How do you cover a greasy patch of protein when charged and polar groups crowd its edges? That is the problem posed by our target, a post-transcriptional regulator from Bacillales, where leucine, isoleucine and phenylalanine share a mostly helical site with lysine, arginine, glutamate and histidine. All the structures and binding effects that follow come from prediction rather than measurement.

The target sequence is: MQIPFFGLYEKVQLILTNKIEEFHYYGYDSITEQDLWKYCIDKVWRKRDVQNMRLHELTAGIFGATASEVLSYMQIKDFKRNELNLKLSNEELQGLFHPLKE

We start from this 82-residue minibinder: PSEEERRRQERLRPHFEVLASVVARRAGMTEGNRQAFARIMEVNSFSEKDKEMIREFIERFKDKVSPEELRAFEIIERELSA

Predicted structure:
């Protein structure tokens, strides 16, 4: 997978590594630095202009993440990749209660 | 890590604790997150990328800190230049 905002990712990689070591210490071994980074981009900073965020703001977001939130994000992302290869029309009403993500 | 790096790390630890406290205060971190952040600043050797990150933290806040805090920043900058 490509890493969004790669220049910022490299800047804070030591911080991401430390947070990931914390997650692994508590038994969440499957979470990677890229998973954490993409979670922050897509969820924590969803409404931010990430390219213009300052280093201390990035740090606060990364350290504020919880393993359960990251895992939930990863499960949704994996589900979409594996289950949404079927293209469902909007006329399939059960899909209205579980939004289609193409 | 060498004995030299261990002594350097121990000498620098209080200054990095100051840096971590300044960053955590400005970023609104919990005390637990401040402690975790301070521990990553105890890295025995810094890559050039890590040194640049530390310099950026210092530059961001050096005009917003007490004289005691600024002194700690100056010590860190000197060591990063060595």
């Amino acid at each position: 997978m490509q890493i969004p905002f790669f220049g910022l990712y490299e800047k804070v990689q030591l911080i991401l590594t430390n947070k990931i070591e914390e997650f692994h210490y508590y038994g969440y071994d499957s979470i990677t630095e890229q998973d954490l980074w993409k979670y922050c981009i897509d969820k924590v900073w969803r409404k931010r202009d990430v390219q213009n965020m300052r280093l201390h703001e990035l740090t606060a977001g990364i350290f504020g993440a919880t393993a359960s939130e990251v895992l939930s994000y990863m499960q949704i992302k994996d589900f979409k990749r594996n289950e949404l290869n079927l293209k469902l029309s909007n006329e399939e009403l059960q899909g209205l209660f579980h939004p289609l993500k193409e | 890590p060498s004995e030299e790096e261990r002594r350097r790390q121990e000498r620098l630890r209080p200054h990095f604790e100051v840096l971590a406290s300044v960053v955590a205060r400005r970023a609104g971190m919990t005390e637990g997150n401040r402690q975790a952040f301070a521990r990553i600043m105890e890295v025995n050797s810094f890559s050039e990328k890590d040194k640049e990150m530390i310099r950026e933290f210092i530059e961001r806040f050096k005009d917003k800190v007490s004289p005691e805090e600024l002194r700690a920043f100056e010590i860190i900058e000197r060591e990063l230049s060595a």

The binder's first helix meets target H56, the following loop and second helix gather around target F63, and the third helix runs past target K11, L14, R54 and L55. Each step alters the best design so far, the current lead, and is judged against it.

We begin with M29N in the loop and R60Y in helix 3, and predicted binding is reduced. Binder M29 rests against target A60 and F63, and R60 against target R54. The variant cannot be placed reliably on the target, so its new contacts are unknown, and either substitution could be responsible.

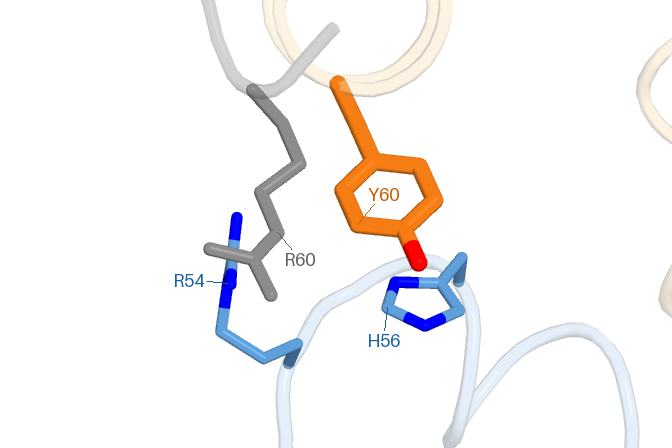
R60Y is shown with the old side chain in gray, the new one in orange, and target R54 and H56 in blue. These views use one predicted model apiece and draw its polar contacts as dashes; the discussion ignores those that don't recur across predictions.

Next come D50P and M53E in helix 3, which lower predicted affinity. Both original residues touch target L14, and M53 also reaches I15 and L55. No dependable complex emerges, but proline tends to disrupt helices, and glutamate probably suits these hydrocarbon neighbours poorly.

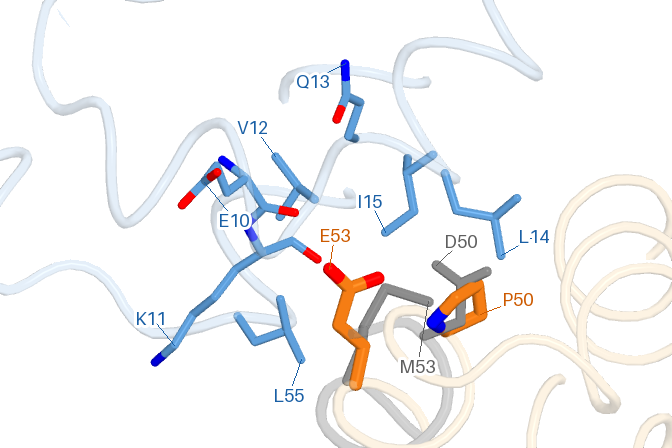
M53E and D50P are overlaid on the lead's pose near target L14, I15 and L55.

With F37L alone, the design is expected to be a weaker binder. This helix 2 phenylalanine contacts target I15, T59 and F63, and with leucine the binding geometry becomes uncertain. The starting interface may depend on the larger ring's reach.

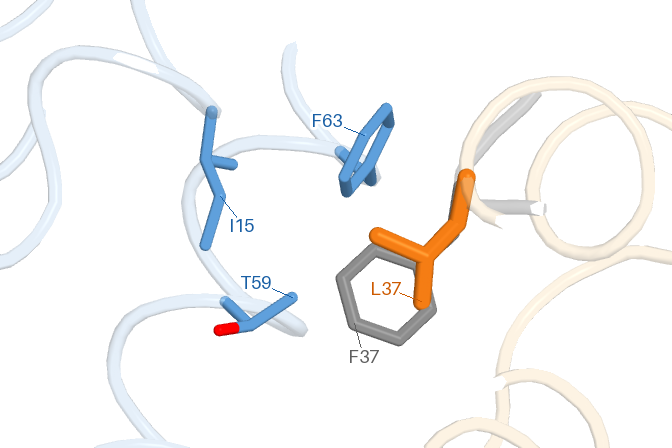
F37L is superimposed on the lead beside target I15, T59 and F63.

Pairing M53Q with F61T reduces predicted binding and leaves no trustworthy placement. Glutamine brings an amide to methionine's nonpolar surroundings, while threonine removes the helix 3 ring that lies against target H56. Either could cost useful packing.

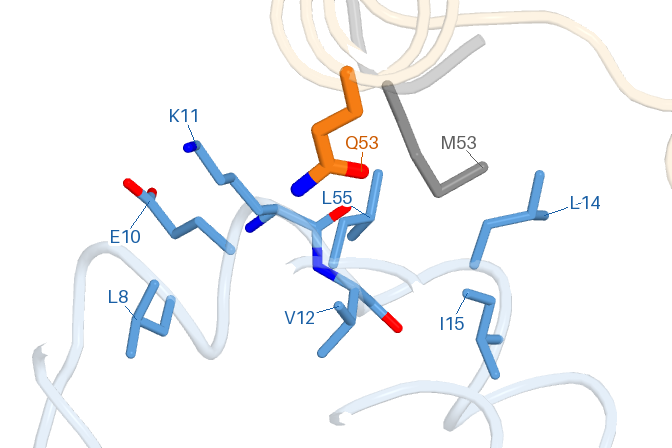
M53Q is laid onto the lead's pose near target L14, I15 and L55.

For F37I with E56K, predicted affinity is lower. Binder E56, in helix 3, forms a salt bridge with target K11, so lysine could turn attraction into repulsion. But the ring at 37 goes too, and the new contacts are unresolved.

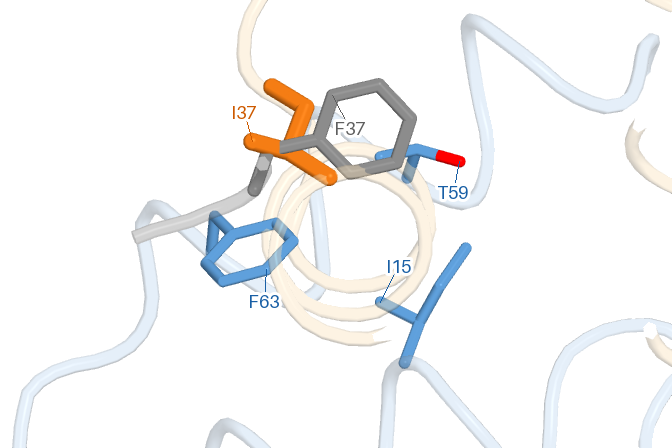
F37I is overlaid on the lead beside target I15, T59 and F63.

A36N and V43E, both in helix 2, reduce predicted binding. A36 sits against target F63, whereas V43 has no consistent partner. Asparagine might crowd the alanine's spot, though without a reliable complex that is a guess.

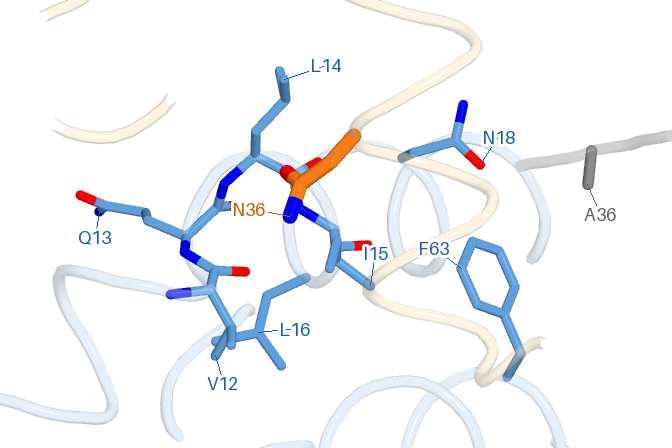
A36N is set on the lead's pose among target residues including N18 and F63.

Now we combine D50A with R60E, and predicted binding is greatly improved. Binder R60 holds a positive charge close to target R54, in a loop. Glutamate instead forms a salt bridge with R54 and hydrogen bonds to both the backbone and side chain of target H56. At position 50, alanine keeps little of aspartate's contact with target L14. Better charge matching is a plausible explanation, although the substitutions are not tested separately. Both enter the current lead.

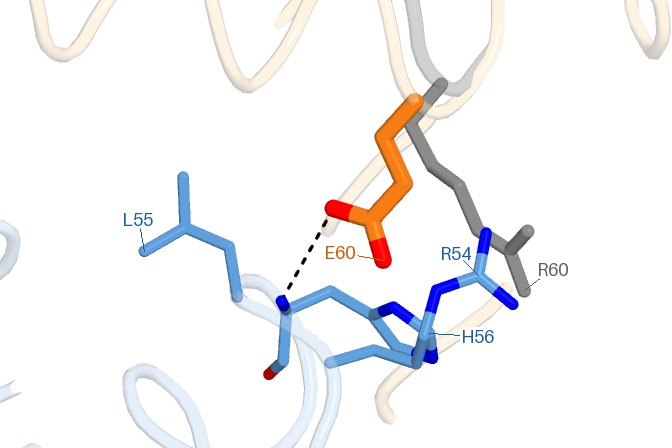
R60E appears with target R54, L55 and H56.

In helix 1, R26G gives higher predicted affinity and is carried forward. Arginine leans on target H56, which glycine only grazes. Meanwhile binder E60 trades its packing against H56 for contact with target L55, including a backbone hydrogen bond, and binder M29 reaches target T59. Removing a bulky cation may let these neighbours settle.

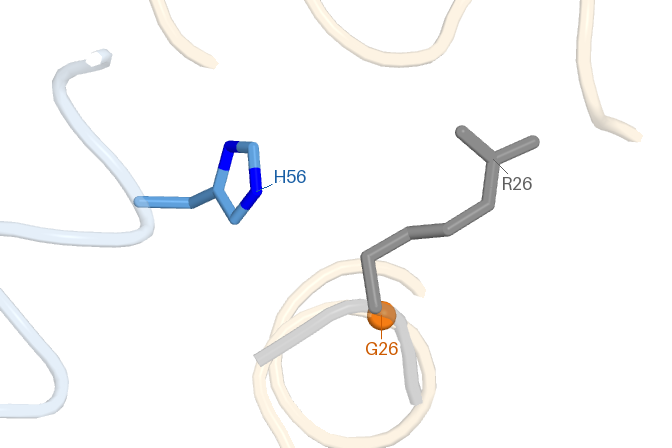
R26G is drawn beside target H56.

V23A with E56K is expected to make a much weaker binder. V23, in helix 1, hardly meets target H56, but E56 lies against target K11 and L55 and pairs with the lysine's charge. Suspicion falls on the charge reversal, though the variant has no clear binding mode to inspect.

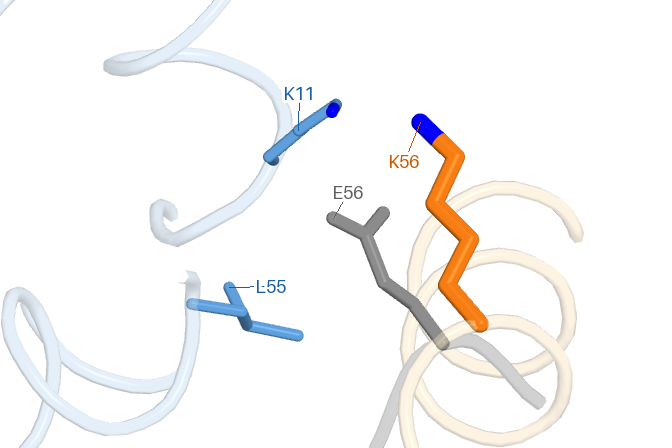
E56K is superimposed on the lead near target K11 and L55.

The next step joins F37L to N44K, and predicted binding is improved. Leucine only brushes target I15 and F63, where phenylalanine makes fuller contact, and lysine at 44 in helix 2 loosens asparagine's contact with target L14. These contacts do not explain the gain. Recall that F37L alone is unfavorable in the starting design: the difference could lie in N44K or in the substitutions adopted since. The current lead takes both.

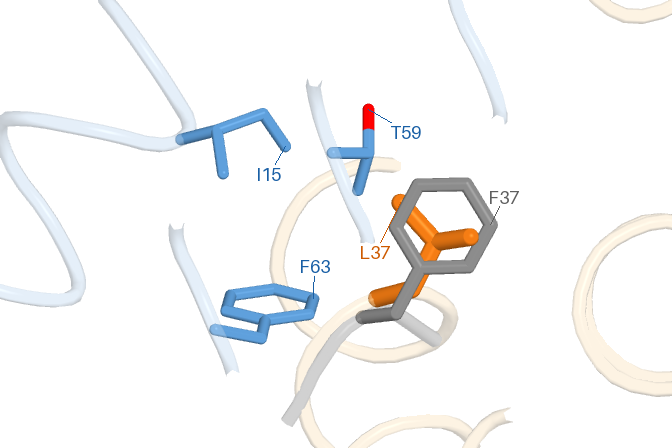
F37L is shown against target I15, T59 and F63.

With A36G and E56R, predicted affinity is far lower, and no convincing complex is found. Alanine only skims target N18 and F63, but glycine could destabilize helix 2. Arginine, for its part, would confront target K11 with a like charge.

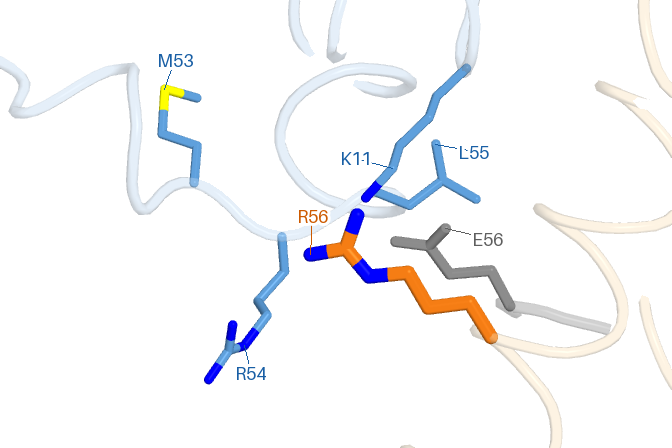
E56R is laid onto the lead's pose near target K11, R54 and L55.

M53V together with E56F sharply reduces predicted binding. The new arrangement is uncertain, but valine may fall short of target I15, which methionine reaches, and phenylalanine cannot replace the salt bridge to target K11.

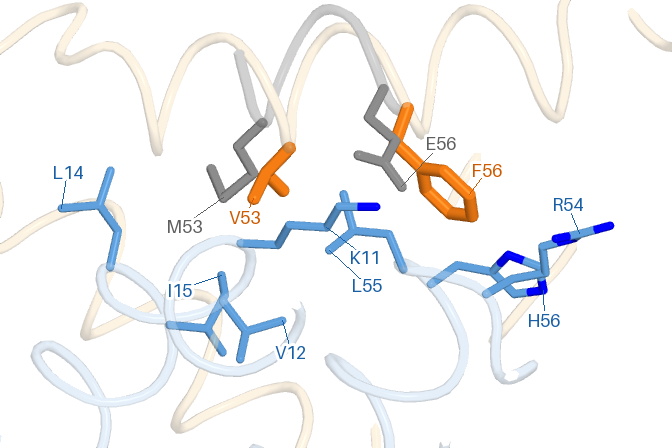
E56F and M53V are overlaid on the lead near target K11, I15 and L55.

Combining N33L and F57S gives what is expected to be a far weaker binder, with no settled placement. N33, in helix 2, contacts target F63, while F57, in helix 3, spans target L55, H56 and T59. A small serine probably cannot cover that surface, although N33L may share the blame.

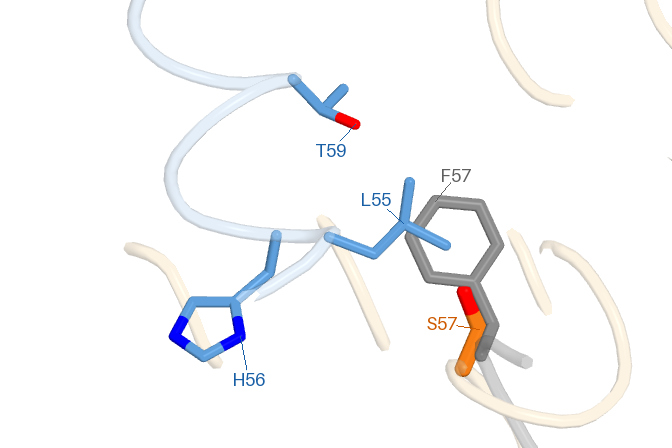
F57S appears beside target L55, H56 and T59.

Shortening an acid with E60D leaves predicted binding essentially unchanged. In the current lead, glutamate hydrogen bonds to the backbone of target L55 and H56 and to the histidine side chain. Aspartate exchanges those bonds for a salt bridge with target R54, and binder F57 loses touch with target T59. The effects seem to balance, and E60 stays.

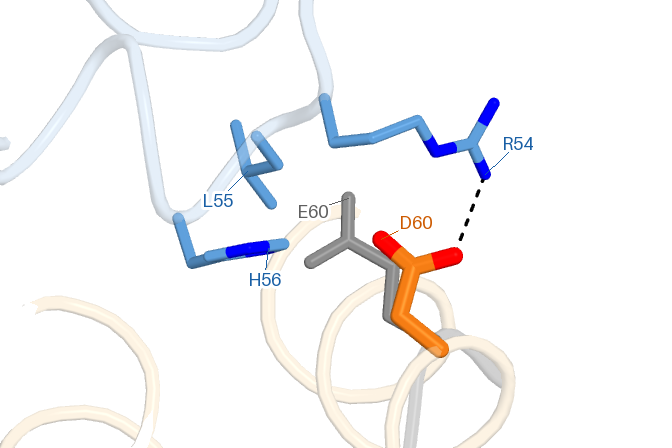
E60D is drawn with target R54, L55 and H56.

I40D plus F61Q makes predicted affinity much lower. I40, in helix 2, nestles against target I15, N18 and F63, and F61 against target H56. We have no reliable view of the replacements, but burying a charge and losing a ring are both plausible costs.

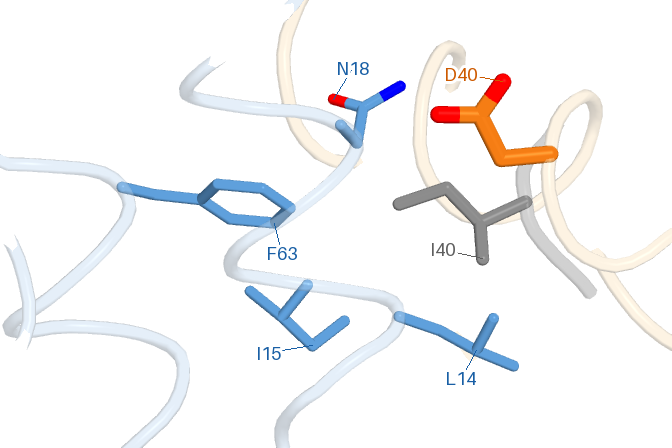
I40D is set on the lead's pose among target L14, I15, N18 and F63.

For I40Y with E60M, predicted binding is greatly reduced. Tyrosine touches target L14 and N18, giving up isoleucine's contacts with I15 and F63. Methionine rests on target H56 without glutamate's hydrogen bonds, and binder E56 loses its packing against target K11. The penalty could come from either substitution or both.

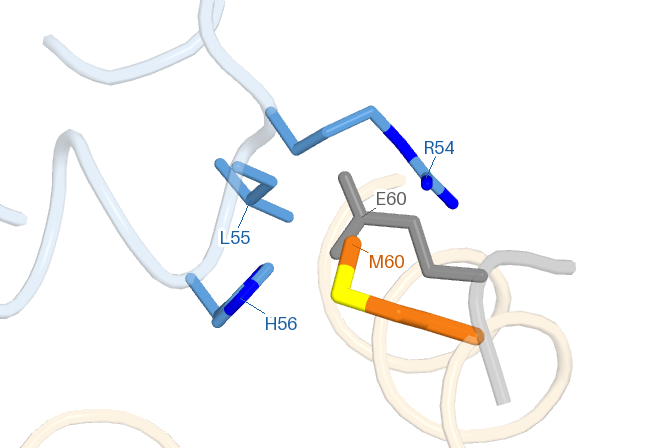
E60M is shown near target R54, L55 and H56.

With I40V alone, predicted affinity is about the same. Of isoleucine's target partners, valine keeps only N18, but binder A36 now presses on target F63 and binder N33 hydrogen bonds to its backbone, perhaps compensating. The current lead keeps I40.

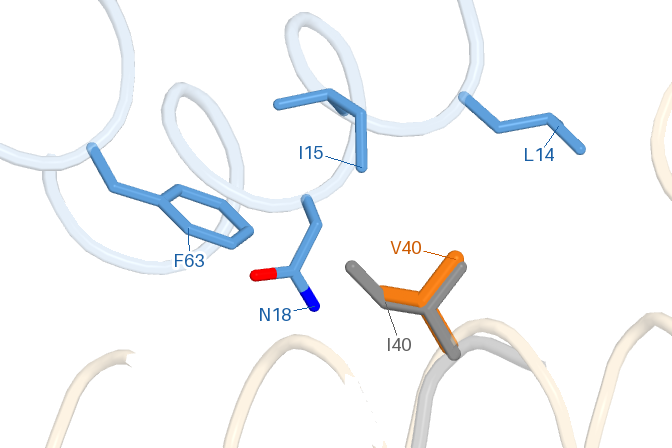
I40V appears among target L14, I15, N18 and F63.

The best design in the series therefore carries R26G, F37L, N44K, D50A and R60E, and is expected to be a much stronger binder than the starting design.

Its sequence is: PSEEERRRQERLRPHFEVLASVVARGAGMTEGNRQALARIMEVKSFSEKAKEMIREFIEEFKDKVSPEELRAFEIIERELSA

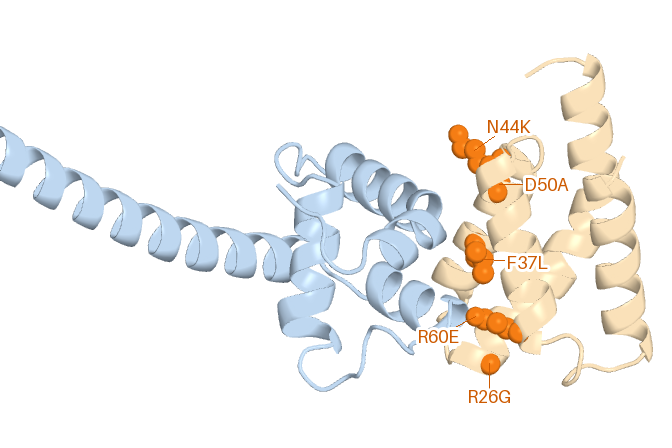
The whole complex shows the target in pale blue and the binder in pale orange, with side chains that differ from the start as orange spheres.

So what does this target want from a binder? The predictions favor acids facing its basic residues. Binder E56 pairs with target K11, and every variant replacing it has lower predicted affinity, though each carries a second substitution. At binder position 60, glutamate or aspartate serves about equally well beside target R54.

They also favor a largely nonpolar centre: binder M29 and N33 against target F63, M53 against target I15, the rings of F57 and F61 around target H56, and isoleucine or valine at position 40. Near that histidine, glycine is preferred to arginine at binder position 26, while leucine at 37 is acceptable only in some contexts. What the predictions suggest avoiding is positive charge opposite target K11 or R54, and polar or charged replacements at binder positions 29, 40, 53, 57 and 61, bearing in mind that those warnings rest on paired substitutions.